# A nanobody against a Helicobacter YhcH/YjgK/YiaL family protein

Our target was a YhcH/YjgK/YiaL family protein from Helicobacter. The site lay mostly on loops, where hydrophobic and charged side chains sat close together.

The target sequence: MALVGHLTQFQRFFKQQKQLDRAYQYLTECLSSGVVRNRILALEDKKEVRYELGDGIVAIEQTYPLKSQEEGFFESHKKFVDFQLCVQGNEYIFVGYKKEFEILQEYDESKDLIVYKNPLHSQQLTALHRFFFLSGVLGIFFPDDVHAGGIDSLESKLTPPKKSVLKVPLELLNTI

The starting nanobody, 112 residues long: EVQLVESGGGLVQAGGSLRLSCVASGITDSNPVLAWYRQPPGNERDWVATIGSEKTFYADSVKGRFTVSRDNAKNTLYLQMNSLEPEDTATYYCWDVLRQIWGQGTLVTVSS

Here is the predicted structure of the unmutated complex.
């Protein structure tokens, strides 16, 4: 089940996940005045930069243009859990339960990726949740959480996000 | 570098047929996930169809009239459009789902 909230709301979660102390420190640095925040804010359009944090955790600092919900890219992962932090700008991220999705591409081990049909292309009701991300909002997406980020507003154009996505090995997490 | 080039658009009478092609260059995947979208004049792009690794999906508005196929030897995606209606008038785009790359589009005009 996906977890979404402000980073400050996750303090208890990270205290129960001591192997994630470096990840929590890094996410805090993303929101604090300093080198990490400044380099994320300096990202050029459509760029990403990868950093190893230890224990197999990779931080992917990125920015990208937003797209319509009709163009949503719905994905999940098997080996890694996504910790997605918005540092600046905005996006909508759709989240749903993988058993409610049709698969477009079966699991690709080299990319740790399953790709799903956009459920918004049909009239069928789907329990699809839409979360608004702005500075300080963290989303944690587990293997059962199909998600599509980079979604613009229907009413007005949002400012593209500058963000960090941590790829956290599933085996590092205590079962919740 | 991946590039997508659409062709086969044109003017056709309602009830007619057209076949669109999308030639993909620089793709090394054996079964790329590709899609067709269309943009009616003055409107946003609408999803038409997607060819996945094992299944093909169609928008309700085109189901039964449009067929997607591919020729991997030519790296070409096809859209066979039958029983065309004036509402099918649009610029048709090819889309690489994984790489999120658009083609340049090909215009289809369906006259009454």
């Amino acid at each position: 089940m996906a977890l979404v909230g402000h980073l400050t709301q996750f303090q208890r979660f990270f205290k129960q996940q001591k192997q994630l102390d470096r990840a929590y420190q890094y996410l805090t640095e993303c929101l604090s005045s300093g080198v990490v925040r400044n380099r994320i804010l300096a990202l050029e359009d459509k760029k990403e930069v990868r950093y190893e944090l230890g224990d197999g955790i990779v931080a992917i600092e990125q920015t990208y243009p937003l797209k319509s919900q009709e163009e949503g890219f719905f994905e999940s992962h098997k080996k890694f859990v996504d910790f997605q932090l918005c540092v600046q700008g905005n996006e909508y991220i759709f989240v749903g339960y993988k058993k409610e999705f049709e698969i477009l591409q079966e699991y690709d081990e080299s990319k740790d990726l399953i790709v799903y049909k956009n459920p918004l292309h049909s009239q069928q009701l789907t329990a699809l949740h839409r979360f608004f991300f702005l500075s300080g909002v963290l989303g944690i997406f587990f293997p059962d959480d199909v998600h599509a980020g980079g979604i613009d507003s229907l009413e007005s154009k949002l400012t593209p996000p500058k963000k960090s996505v941590l790829k956290v090995p599933l085996e590092l997490l205590n079962t919740i | 570098e991946v590039q997508l080039v659409e062709s086969g658009g044109g003017l056709v009478q309602a009830g007619g047929s057209l076949r669109l092609s999308c030639v993909a260059s620089g793709i090394t995947d054996s079964n790329p996930v590709l899609a067709w979208y269309r943009q009616p004049p003055g409107n946003e792009r609408d999803w038409v169809a997607t060819i996945g690794s094992e299944k093909t999906f169609y928008a309700d508005s085109v189901k039964g009239r449009f067929t997607v196929s591919r020729d991997n030897a030519k790296n070409t995606l096809y859209l066979q459009m039958n029983s065309l209606e004036p509402e099918d008038t649009a610029t048709y785009y090819c889309w690489d789902v994984l790489r999120q790359i658009w083609g340049q589009g090909t215009l289809v005009t369906v006259s009454s």

All structures and binding effects here were computed, and only experiments could confirm them. Numbering runs sequentially along each chain, without an antibody scheme.

At the start, the binder's CDR1 and CDR2 loops gathered around target L104, while CDR3 reached target K67, F73 and Q105. The framework met target E70, E71, K117 and H121. Each mutant was built from, and compared with, the best design so far, which we'll call the parent.

Mutant 1. The Q100S variant was predicted to bind less tightly than the parent. In CDR3, Q100 had hydrogen-bonded to target K67, which the shorter serine hardly reached. Binder W95 gained contact with target E71, but apparently that did not compensate.

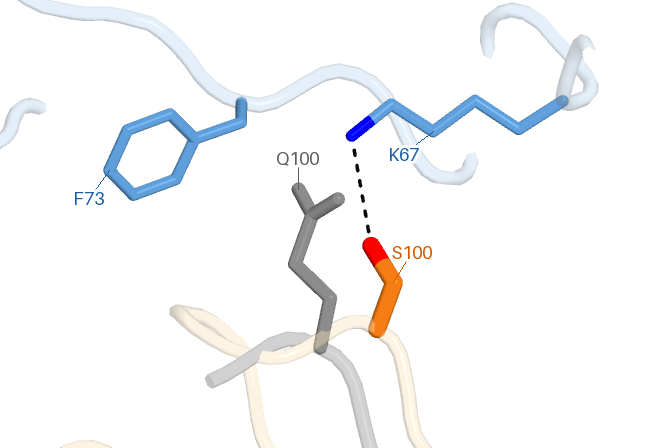
Q100S beside target K67 and F73, with the old side chain gray, the new one orange and target residues blue. Here and below, any dashes link polar atoms that lie close in one sampled model; the text goes by what most predictions agree on, which may be fewer bonds.

Mutant 2. Engineered into the parent, S53N, F57D and L98F tightened predicted binding. In CDR3, L98 had rested on target Q105, whereas the larger phenylalanine reached F73, K111, L113 and V115. In CDR2, N53 traded hydrogen bonds with target L104 for one with Q105, and D57 kept target K117 but gave up E102 and L104. Covering a hydrophobic patch with an aromatic ring plausibly helped, though no replacement was tested alone. All three were carried forward.

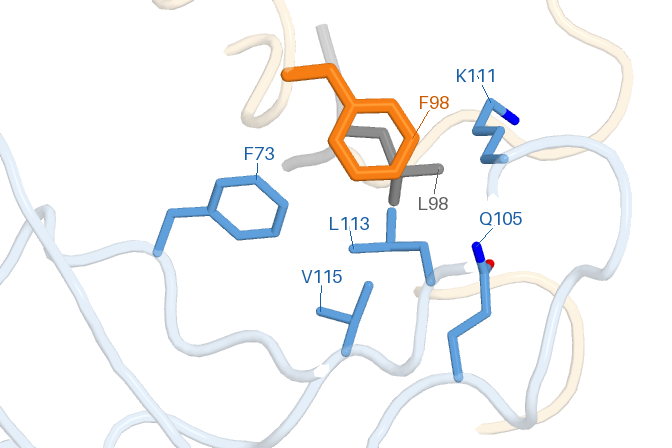
L98F with target F73, Q105, K111, L113 and V115.

Mutant 3. Together, K55V and D57K in CDR2 and Q100D in CDR3 strongly disfavored predicted binding. In the parent, K55 formed a salt bridge with target E106, D57 lay against target K117, and Q100 hydrogen-bonded to target K67. Losing the bridge or bringing two lysines together may have hurt, but the mutant could not be placed reliably on the target.

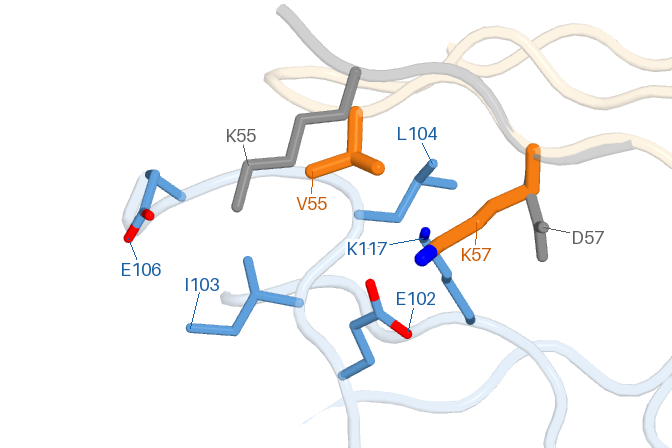
D57K and K55V laid onto the parent's pose, with target E102, I103, L104, E106 and K117.

Mutant 4. The variant carrying K55I and V97L formed a tighter modelled complex than the parent. Isoleucine gave up the salt bridge to target E106, kept L104 and added I103, a reasonable match for two aliphatic neighbors. In CDR3, leucine lay against target F73, as valine had. Better hydrophobic packing at either position could explain the gain, and this mutant became the parent.

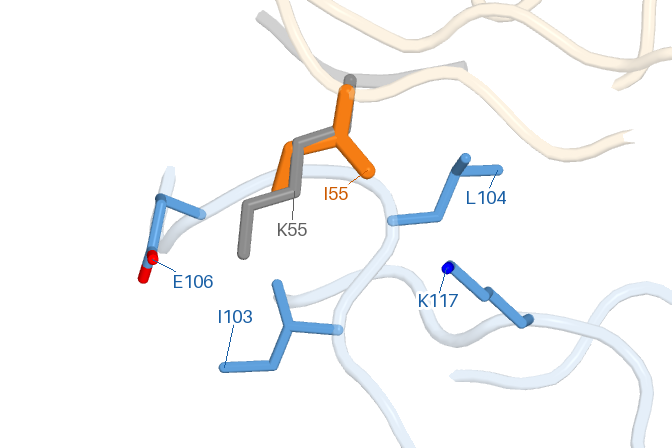
K55I with target I103, L104, E106 and K117.

Mutant 5. Introduced into this parent, I55G and F98R greatly loosened computed binding. Glycine lost the packing against target I103 and only grazed L104. Arginine still met target F73 and K111, but left L113 and V115 and brought its positive charge close to that lysine. New hydrogen bonds from binder N53 seemingly could not offset the lost packing and likely repulsion.

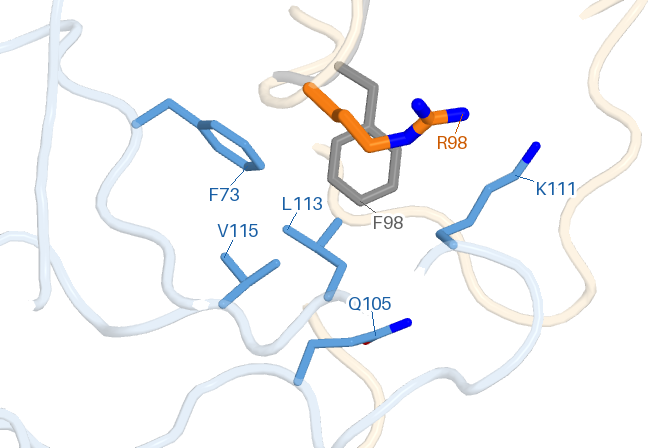
F98R with target F73, Q105, K111, L113 and V115.

Mutant 6. At the same positions, I55S and F98R disfavored predicted binding. Arginine again missed target L113 and V115 and sat near the like charge of K111. Serine swapped isoleucine's packing for hydrogen bonds to the backbone of target I103 and L104. Only position 55 distinguished this mutant from the previous one, so those bonds may explain the smaller loss.

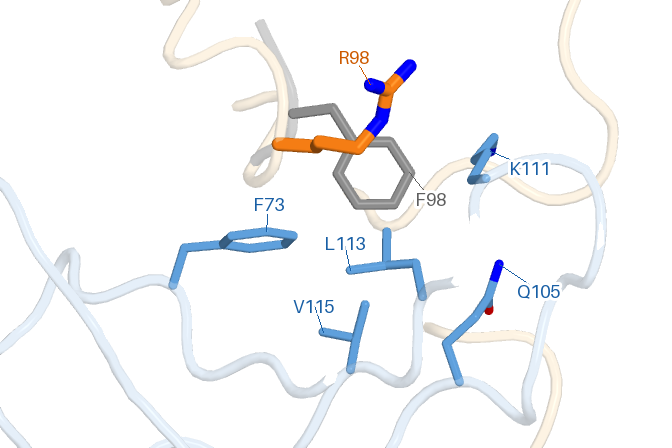
F98R in this mutant, with target F73, Q105, K111, L113 and V115.

Mutant 7. The I51M variant was expected to bind about as tightly as the parent. In CDR2, I51 had only brushed target L104, and methionine found no lasting contact, so this position probably contributed little. Binder V33 also lost contact with target V115, at no evident cost. The parent was retained.

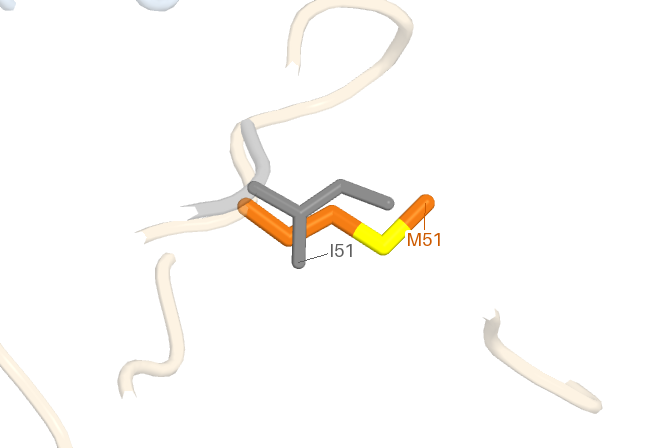
I51M, with no target residue close enough to be drawn.

Mutant 8. Built into the parent, V33Y and Q100E sharply loosened predicted binding. V33 in CDR1 had nestled against target Q105 and V115, while Q100 had hydrogen-bonded to target K67. No dependable arrangement emerged for the mutant. Tyrosine may have been too bulky, but its effect could not be separated from the glutamate's.

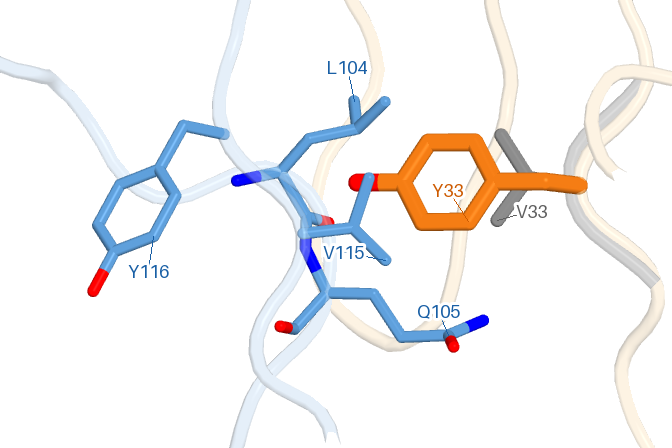
V33Y laid onto the parent's pose, with target L104, Q105, V115 and Y116.

Mutant 9. Within CDR2, I55A and T56I had a roughly neutral influence on computed binding. Alanine lost target I103 but kept L104 and formed a backbone hydrogen bond with it. Position 56 skimmed target K117 before and after. Binder E54 picked up I103 and binder N53 gained hydrogen bonds, so the loop perhaps compensated for the smaller side chain. Neither replacement was kept.

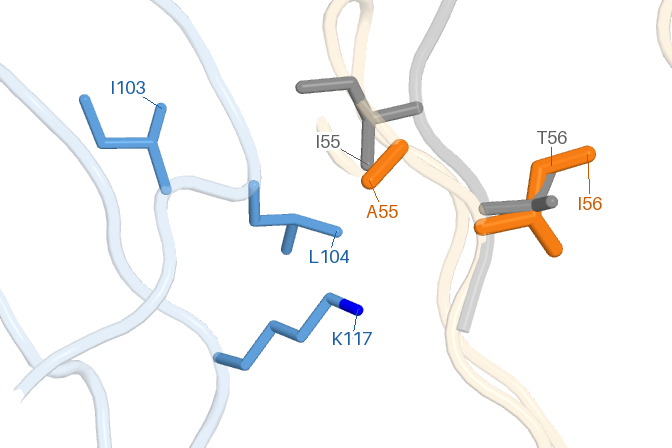
I55A and T56I with target I103, L104 and K117.

Mutant 10. The Q100S variant, made this time from the current parent, was predicted to bind more tightly. As in mutant 1, serine lost the hydrogen bond to target K67 and scarcely reached it, so the contacts did not explain the reversal. Notice that the parent had acquired five replacements in between: a replacement's effect can depend on its background. S100 was carried forward.

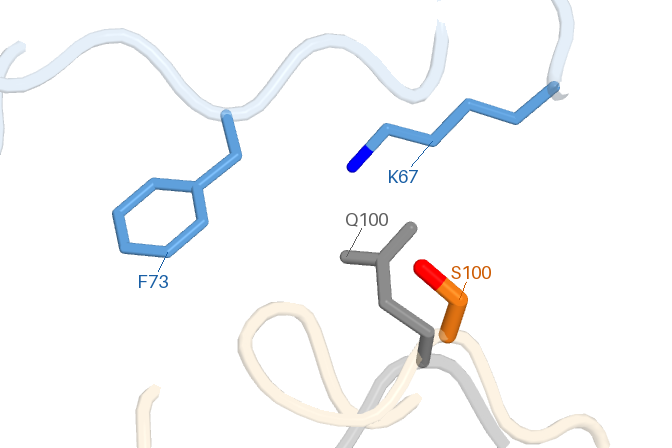
Q100S with target K67 and F73.

Mutant 11. Added to the new parent, S30R, L97F and F98V loosened modelled binding. In CDR1, S30 had made a backbone hydrogen bond to target K111, whereas arginine held no stable contact. F97 extended from target F73 to E71 and G72, but V98 kept only F73, losing L113 and V115. Either loss could have outweighed the broader contact at position 97.

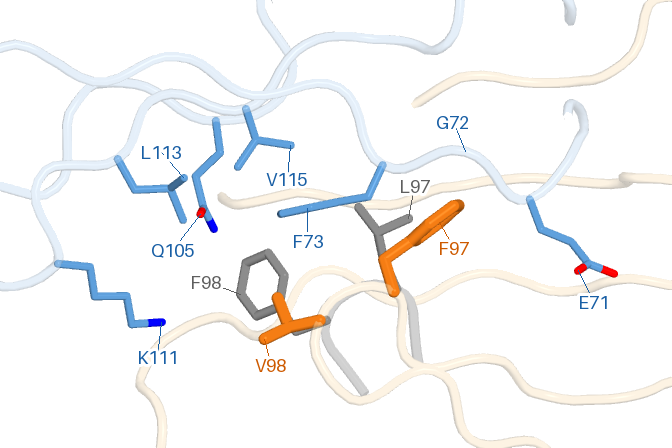
L97F and F98V with target E71, G72, F73, Q105, K111, L113 and V115.

Mutant 12. V33W within CDR1 strongly disfavored predicted binding. Valine had sat against target V115, and with tryptophan the binder had no trustworthy placement. Because this replacement came alone, it offered the clearest suggestion that position 33 had little room for a large side chain.

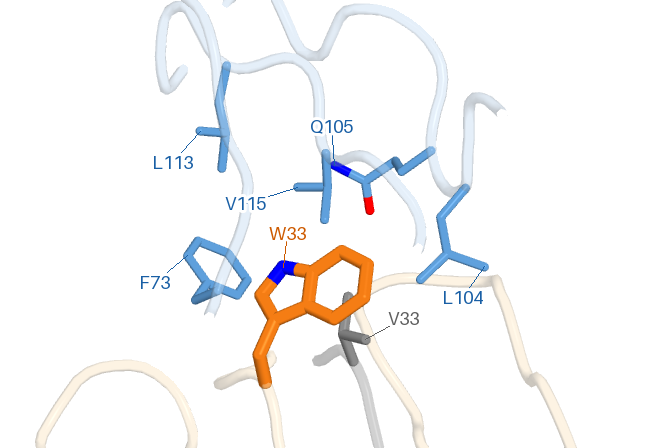
V33W with target F73, L104, Q105, L113 and V115.

Mutant 13. The variant with V33R and S100W was computed to bind far less tightly than the parent. The binder moved to a different surface. R33 left target V115 for a salt bridge with D21, and W100 left the vicinity of target K67 for L7, T8, Y24 and T28. These contacts belonged to a poorer arrangement, perhaps adopted because the original site could not accommodate one or both larger residues.

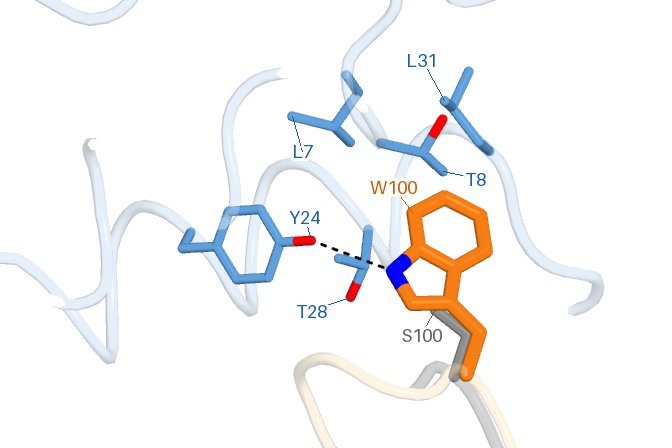
S100W with target L7, T8, Y24, T28 and L31, the parent laid onto the mutant's pose.

Mutant 14. Engineered into the parent, D29R loosened predicted binding. This CDR1 aspartate had formed a salt bridge with target K111, while arginine made no persistent contact. Reversing the charge most likely removed a useful attraction.

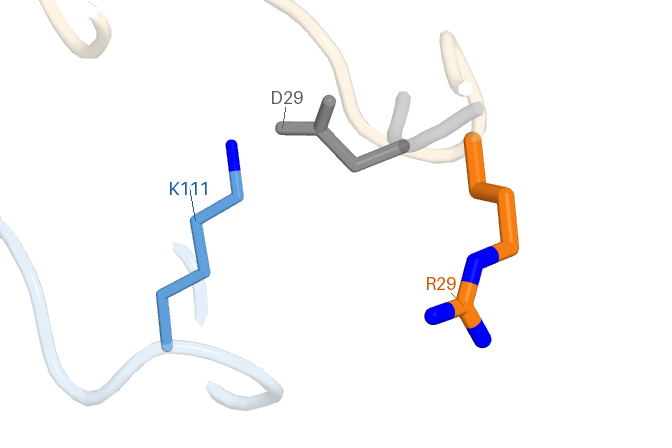
D29R with target K111.

Mutant 15. D57W within CDR2 disfavored modelled binding. Aspartate had lain against target K117, and tryptophan reached N118 and H121 as well, so a wider footprint was no guarantee of improvement. A small, negative side chain may simply have suited the lysine better.

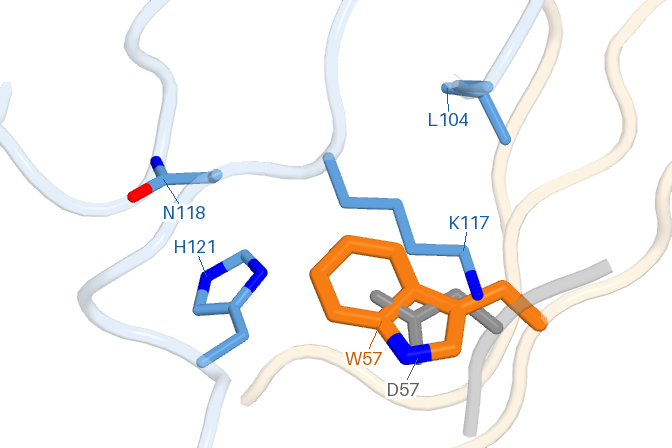
D57W with target L104, K117, N118 and H121.

The best design overall was mutant 10, carrying S53N, K55I, F57D, V97L, L98F and Q100S. It was predicted to bind far better than the starting nanobody, and its interface was modelled with confidence.

Its sequence: EVQLVESGGGLVQAGGSLRLSCVASGITDSNPVLAWYRQPPGNERDWVATIGNEITDYADSVKGRFTVSRDNAKNTLYLQMNSLEPEDTATYYCWDLFRSIWGQGTLVTVSS

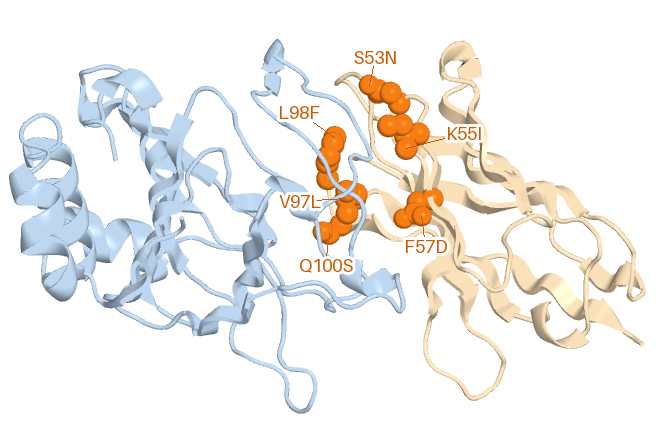
The final complex, with the target pale blue, the binder pale orange and side chains that differ from the start as orange spheres.

So what did this target want from a binder? The predictions favored hydrophobic cover for target F73, L113 and V115, supplied by an aromatic F98, an aliphatic L97 and a compact V33. Binder I55 covered target I103 and L104, although alanine was tolerated there alongside T56I. Around this center, they favored an acidic residue at binder position 29 for target K111, and aspartate over tryptophan at position 57 beside target K117. Serine at position 100 was preferred only in the later background. The binder's aromatic Y37, W95 and W102 met target E71, and its W47 met target H121, but none of these was varied.

The predictions argued against bulk at binder position 33 and a positive charge at position 29. With less certainty, since other replacements came along, they also argued against glycine at position 55, and against trading the ring at position 98 for a small valine or for an arginine beside target K111.